# A nanobody against the sulfur reduction protein DsrE

The surface the binder covers on DsrE, a sulfur reduction protein from Betaproteobacteria, is mostly helical. It mixes alanines and larger hydrophobic side chains with glutamines, and the adjoining loops carry acidic residues.

Target sequence: MSGHPSLAILMWSADLSAPERLATPFVMAQAALALDATVELYFTARSVQLLTPAAGATPIGFGAERLALGAYLAQSHAAGVRMYACSQALHAAGLRREDLIPACQGLGGSVQFIDRSLDPAWRTLVF

Starting nanobody: DVQLQASGGGSVQAGGSLRLSCVASQNITSSTAMGWYRQVPGSQRERVALIRFGSTVYAGSVEGRFTISRDNAKNSIYLQMNNLKPEDSAVYYCRALINGFYWGQGTQVTVSS

In silico complex, binder last:
């Protein structure tokens, strides 16, 4: 497929219990953007907690890539990454859309992610 | 609020060499993805080279002839262009991905046959 590659990333198992692992999805998103790809992030299950303002202060990653989660989210949003949260996951966590950072574009669930997965113009990664 | 200043362009005969420089107004780190793009009138900008940390990616048309490098102490990246061809003639732009994309003004490279 020539032209503009697109990448959809599912944040499923990523959470604050293992912060050293959390920078990698954002590093991969930034690498994709630097290679001129369109990038979407979908947050489901426990990963929806990463979209709260309180989570943003937590340092994540390792070595030279260590930064606050909020800095990674802000960098991604400013570069054009679209971020979606699963409504069922928010409900299970006792969160509403208004509890999320403004950078979250809206609600997105399994149908939207799988639509990307079935589209040959898109590639998918899961974290 | 980030300014990028590209320089080093000029006119050269085919087979010759040029070295482009791009200086950033703020400190950059190895994690900052930086690259060179080029554009001829009427065409879209084309990615030529990208660097993040020590990893590099090149367009197929320039691989083996162009080398991107980084000097964080000088807030700079460079593009060494060897064995230049007329089809390399373009305006070259540097770009940084920091909290968004920032572009330099561009520097003209003209390769005569």
């Amino acid at each position: 497929m020539s032209g503009h590659p697109s990448l959809a990333i599912l944040m499923w198992s990523a959470d604050l219990s293992a912060p050293e692992r959390l920078a990698t999805p954002f590093v991969m998103a930034q690498a994709a953007l630097a290679l001129d790809a369109t990038v979407e992030l979908y947050f489901t299950a426990r990963s929806v907690q990463l979209l709260t303002p309180a989570a943003g202060a937590t340092p994540i990653g390792f070595g030279a890539e260590r930064l606050a989660l909020g800095a990674y989210l802000a960098q991604s949003h400013a570069a054009g990454v679209r971020m979606y949260a699963c409504s069922q996951a928010l409900h299970a966590a006792g969160l509403r859309r208004e509890d999320l950072i403004p950078a979250c574009q809206g609600l997105g669930g399994s149908v939207q992610f799988i639509d990307r997965s079935l589209d040959p113009a898109w590639r998918t990664l899961v974290f | 609020d980030v300014q990028l200043q590209a320089s080093g362009g000029g006119s050269v005969q085919a087979g010759g060499s040029l070295r482009l420089s791009c200086v950033a107004s703020q400190n950059i780190t190895s994690s900052t993805a930086m690259g060179w793009y080029r554009q001829v009138p009427g065409s879209q900008r084309e990615r030529v080279a990208l660097i993040r940390f020590g990893s590099t990616v090149y367009a197929g048309s320039v691989e083996g002839r162009f080398t991107i490098s980084r000097d964080n102490a000088k807030n700079s990246i460079y593009l060494q262009m060897n064995n230049l061809k007329p089809e390399d003639s373009a305006v070259y732009y540097c770009r940084a991905l920091i909290n968004g994309f920032y572009w330099g003004q561009g520097t003209q490279v003209t390769v005569s046959s």

All structures and outcomes here come from computation, and none from experiment. Residues are numbered sequentially along each chain, without an antibody numbering scheme. Each mutant is built on the reference, the best design so far, and compared with it. The first reference is the starting nanobody, which has no reliably modelled position on the target.

## CDR3 and CDR2

F101A cuts an aromatic side chain in the binder's CDR3 down to a methyl group. With the pose uncertain, F101 has no assignable partner. The change is predicted to make the nanobody a looser binder than the reference. The mutant's placement is also uncertain, so contacts cannot explain the loss.

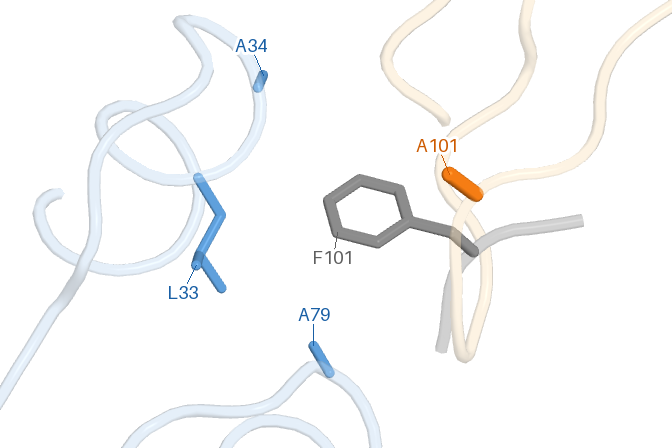
F101A near target L33, A34 and A79, with the old side chain gray, the new one orange and target residues blue. The close-ups each come from a single predicted structure, whose polar contacts are dashed; some don't hold up in repeat predictions, and the text doesn't count them.

L50R puts a positive charge in place of a CDR2 leucine whose partners are likewise unknown. After L50R, the binder is predicted to bind more loosely. There is still no dependable pose from which to read a cause.

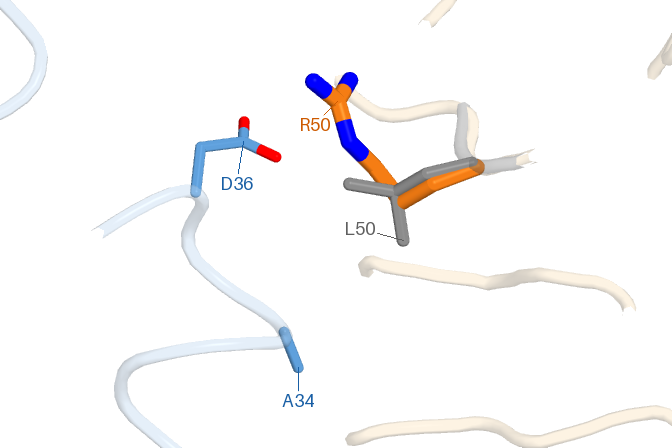
L50R near target A34 and D36, with the old binder laid onto the new pose.

R52F trades a CDR2 arginine, also without defined contacts, for an aromatic ring. As long as R52F is included, the binder is expected to outbind the reference by a wide margin. A credible pose emerges, with F52 resting on target V27, Q30 and A31. This largely nonpolar helix face probably suits a ring better than a charge that is costly to bury. R52F is carried forward.

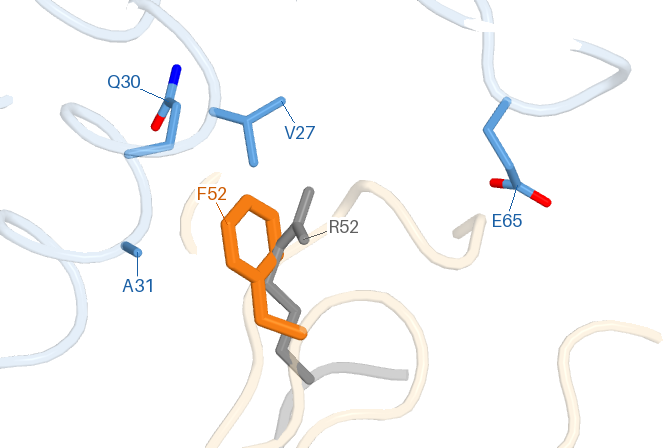
R52F with target V27, Q30, A31 and E65.

F52M+F53L replaces that ring and its neighbor F53, which lies against target V27, with aliphatic side chains. Against the target, this form is predicted to perform on a par with the reference. M52 keeps Q30 and A31 but loses V27, while L53 only grazes V27 and E65. Binder S30 makes a hydrogen bond to target E65, which may offset the thinner packing. The reference stays.

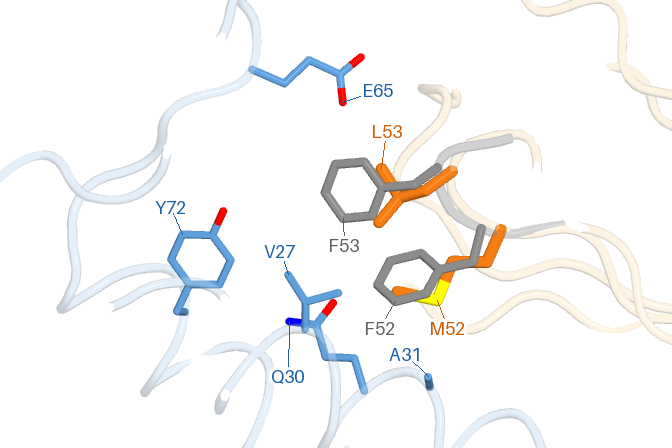
F52M+F53L with target V27, Q30, A31, E65 and Y72.

I98L shifts the branch point of a CDR3 side chain that just brushes target Q75. With I98L, the modelled binder appears to bind just as tightly. L98 forms a backbone hydrogen bond to Q75, apparently of little net value, and the change is not kept.

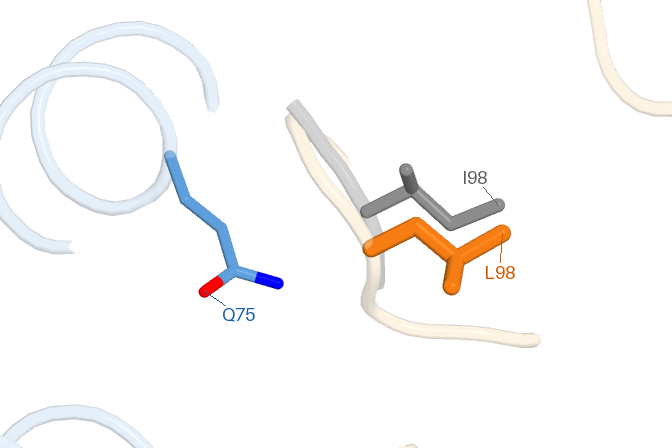
I98L beside target Q75.

## CDR1 and its CDR2 neighbors

S30H enlarges a CDR1 residue that has a backbone hydrogen bond to target E65. The change is expected to leave the binder neither tighter nor looser. H30 has no lasting contact with the target, which suggests that the bond is dispensable. Serine stays.

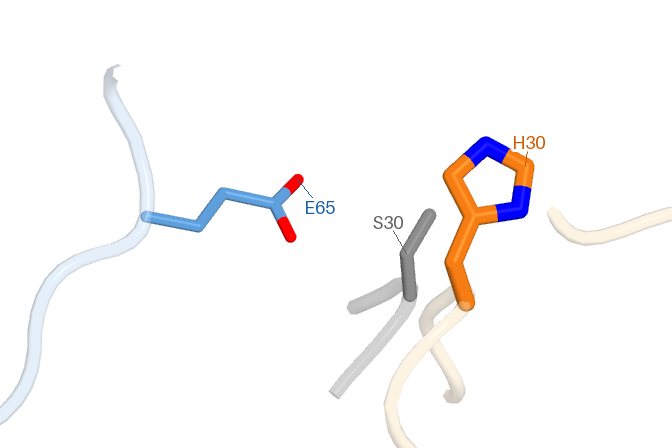
S30H near target E65.

S31M+F53R alters both loops. Binder S31 lightly touches target E65, and F53 sits against V27. After S31M+F53R, the binder is predicted to bind tighter. M31 finds no steady partner, whereas R53 keeps the V27 contact and adds a hydrogen bond to Q30. Binder T32 also settles against Q30, though L97 leaves target L33. Arginine's nonpolar stem and polar tip plausibly suit this mixed patch, but neither change is tested alone. Both enter the reference.

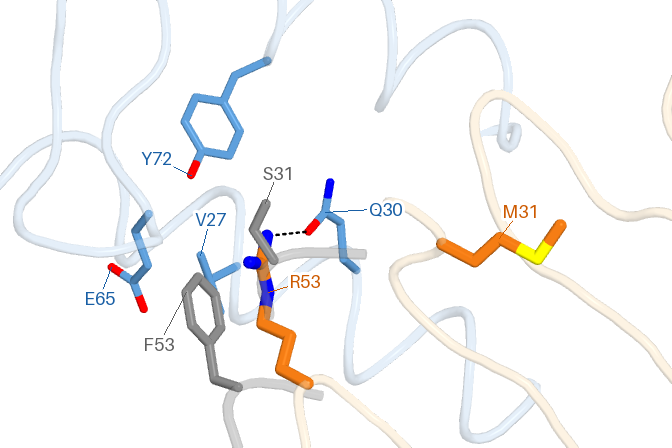
S31M+F53R with target V27, Q30, E65 and Y72.

T32I replaces the threonine lying against target Q30 with a larger, wholly nonpolar side chain. With T32I included, the binder is predicted to outbind the reference. I32 still leans on Q30, and the contact differences lie in CDR3: binder L97 now nestles against target L33, A34 and A79, while F101 eases off L33. Isoleucine may help indirectly, by seating CDR3 better on the helices. T32I is carried forward.

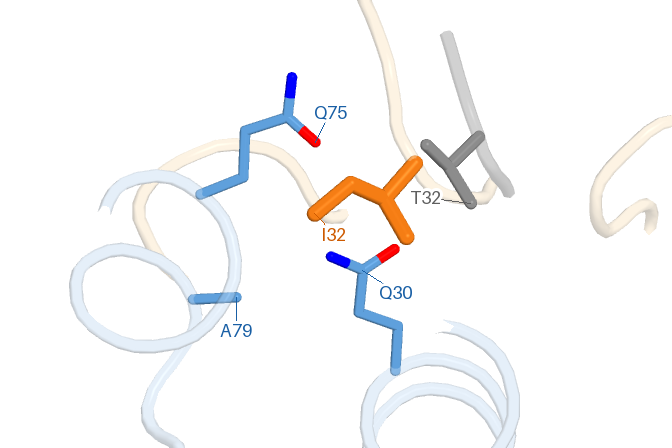
T32I with target Q30, Q75 and A79.

S30F puts a ring at a binder position that by now has no stable target contact. The S30F form is predicted to perform on a par with the reference. F30 also stays clear of the target, so its extra hydrophobic surface presumably goes unused. The change is dropped.

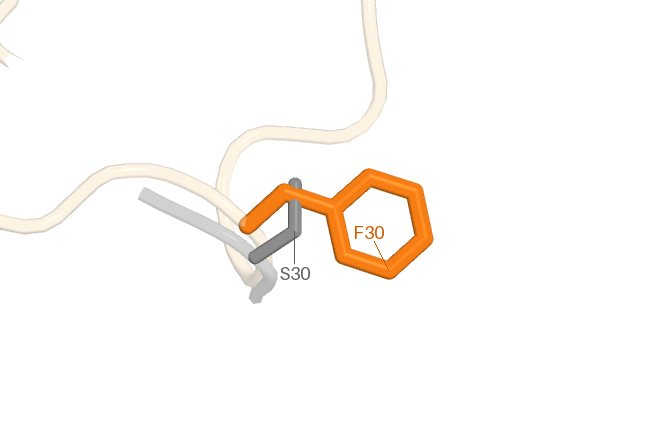
S30F, with no target residue close enough to be drawn.

## CDR2 and CDR3 against the helices

F52L puts a shorter, branched side chain in place of the binder ring spanning target V27, Q30 and A31. With F52L, the modelled binder appears to bind less tightly. L52 retains only A31. Leucine probably lacks the reach of phenylalanine, or of the methionine that held Q30 in the earlier double mutant.

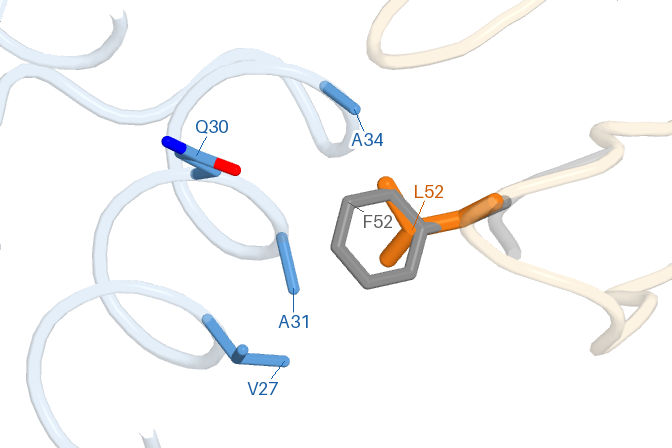
F52L with target V27, Q30, A31 and A34.

G100R adds a long, charged side chain to a CDR3 glycine that shares a backbone-to-backbone hydrogen bond with target A78. The change is predicted to make the nanobody a looser binder than the reference. R100 rests on A78, but the bond is gone. Binder L97 loses L33, A34 and A79, while F101 moves onto L33 and A34. A side chain here seems to disturb the close approach of the loop.

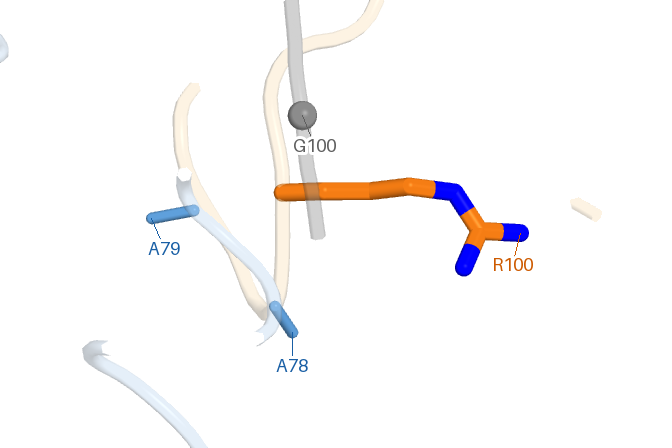
G100R beside target A78 and A79.

L50M gives a more flexible side chain to the CDR2 position lying against target A34 and L35. After L50M, the binder is expected to bind as before. M50 keeps both contacts, suggesting that either medium-sized hydrophobic residue serves. Leucine is retained.

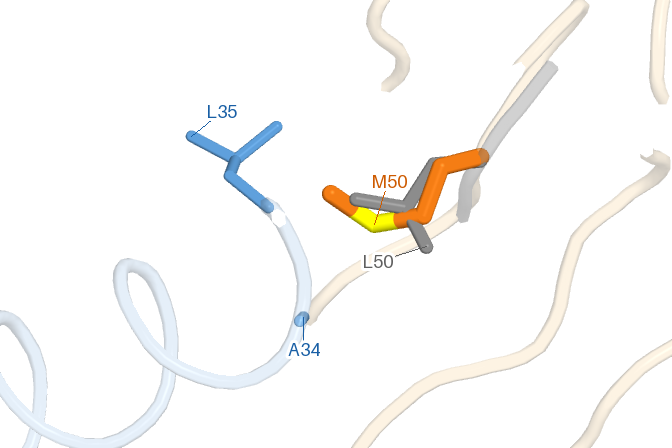
L50M with target A34 and L35.

G100F places an uncharged ring at the glycine bonded to the backbone of target A78. As long as G100F is included, the binder is expected to underperform the reference. F100 only skims A78, and the bond again disappears. Binder L97 leaves L33 and A34, and N99 leaves A78, although F101 gains L33. Since arginine and phenylalanine both fare worse, bulk or lost backbone freedom is a likelier cause than charge.

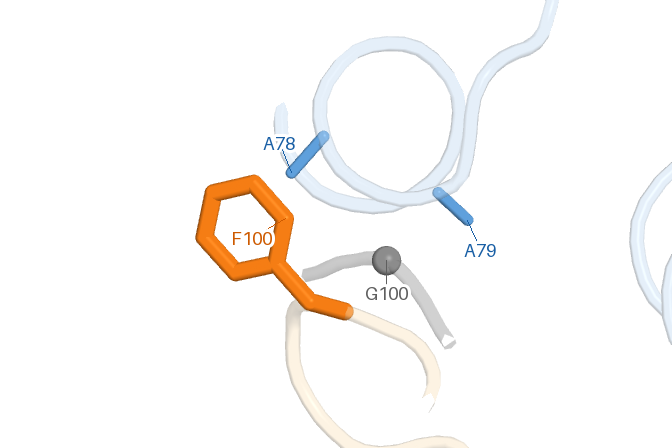
G100F beside target A78 and A79.

F52Y adds a hydroxyl to the binder ring covering target V27, Q30 and A31. The F52Y form is predicted to perform worse than the reference. Y52 keeps those contacts and adds a hydrogen bond to the V27 backbone, so the contacts do not explain the result. Burying the hydroxyl may cost more than the bond returns.

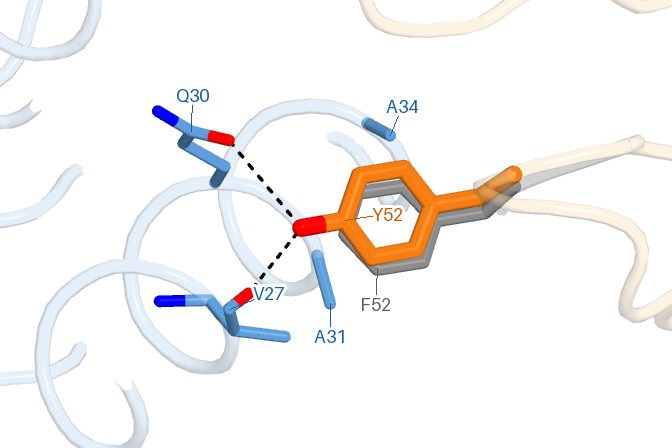
F52Y with target V27, Q30, A31 and A34.

G100S+F101S puts serines in place of the glycine bonded to target A78 and the phenylalanine grazing L33. With this pair, the modelled binder appears to bind far less tightly. S100 is left with a faint contact to A78, and S101 with no steady partner. Binder I32 loses Q30 and L97 loses A79, while R95 gains a hydrogen bond to the L33 backbone. The loss fits a need for glycine at position 100, but removing the ring may also contribute.

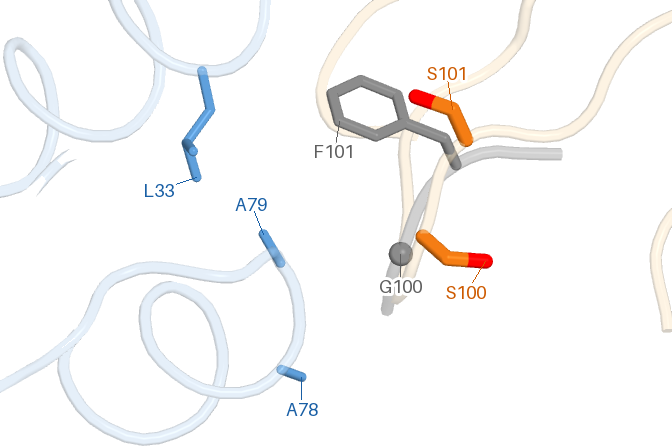
G100S+F101S with target L33, A78 and A79.

R53Y replaces the CDR2 arginine, which in the current reference lies on target V27, hydrogen bonds to Q30 and forms a salt bridge with E65. The change is predicted to make the nanobody a much looser binder. Y53 keeps only the Q30 bond. CDR3 suffers too, as L97 loses L33 and A79 and N99 loses A78, though F101 gains L33. Arginine's charge and reach probably help hold the whole pose.

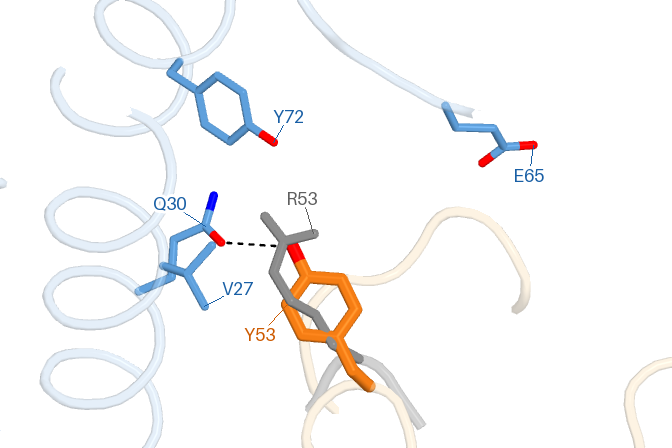
R53Y with target V27, Q30, E65 and Y72.

## The whole interface

The best design carries S31M+T32I+R52F+F53R. It is predicted to bind far better than the starting nanobody, and its modelled interface is well defined.

Final nanobody: DVQLQASGGGSVQAGGSLRLSCVASQNITSMIAMGWYRQVPGSQRERVALIFRGSTVYAGSVEGRFTISRDNAKNSIYLQMNNLKPEDSAVYYCRALINGFYWGQGTQVTVSS

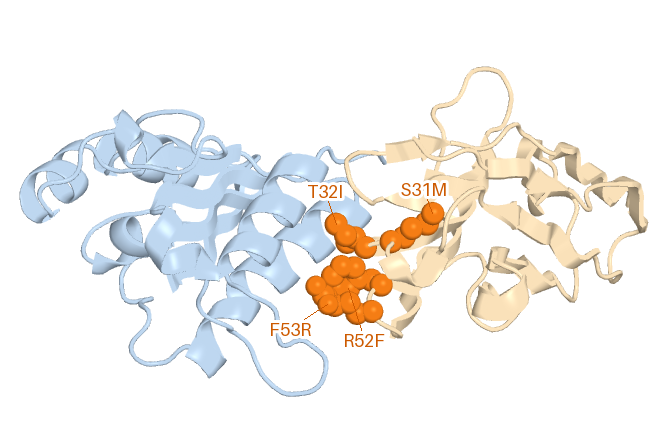
The final complex, with the target pale blue, the binder pale orange and side chains that differ from the start as orange spheres.

The predictions favor a binder that lays nonpolar side chains on DsrE's helices and meets its acidic loop residues with arginines. In CDR2, they favor phenylalanine at 52 over target V27, Q30 and A31, and arginine at 53 to link V27, Q30 and E65. Leucine or methionine at 50 covers A34 and L35.

In CDR1, isoleucine at 32 is preferred to threonine against target Q30. In CDR3, L97 fits against L33, A34 and A79, N99 rests on A78, and glycine at 100 allows the backbone bond to A78. Binder position 30 tolerates varied side chains, and 98 accepts leucine or isoleucine.

Around target D36, framework Y37 supplies a hydrogen bond, while framework R47 and CDR3 R95 form salt bridges. These arginines also bond to the backbones of L35 and A34, respectively. No mutant tests Y37, R47 or R95, so their importance rests on the modelled structure alone.

The predictions argue against arginine, leucine or tyrosine at 52, tyrosine at 53, and replacing G100. Arginine at 50 and alanine at 101 are also disfavored, on weaker evidence from designs with uncertain poses.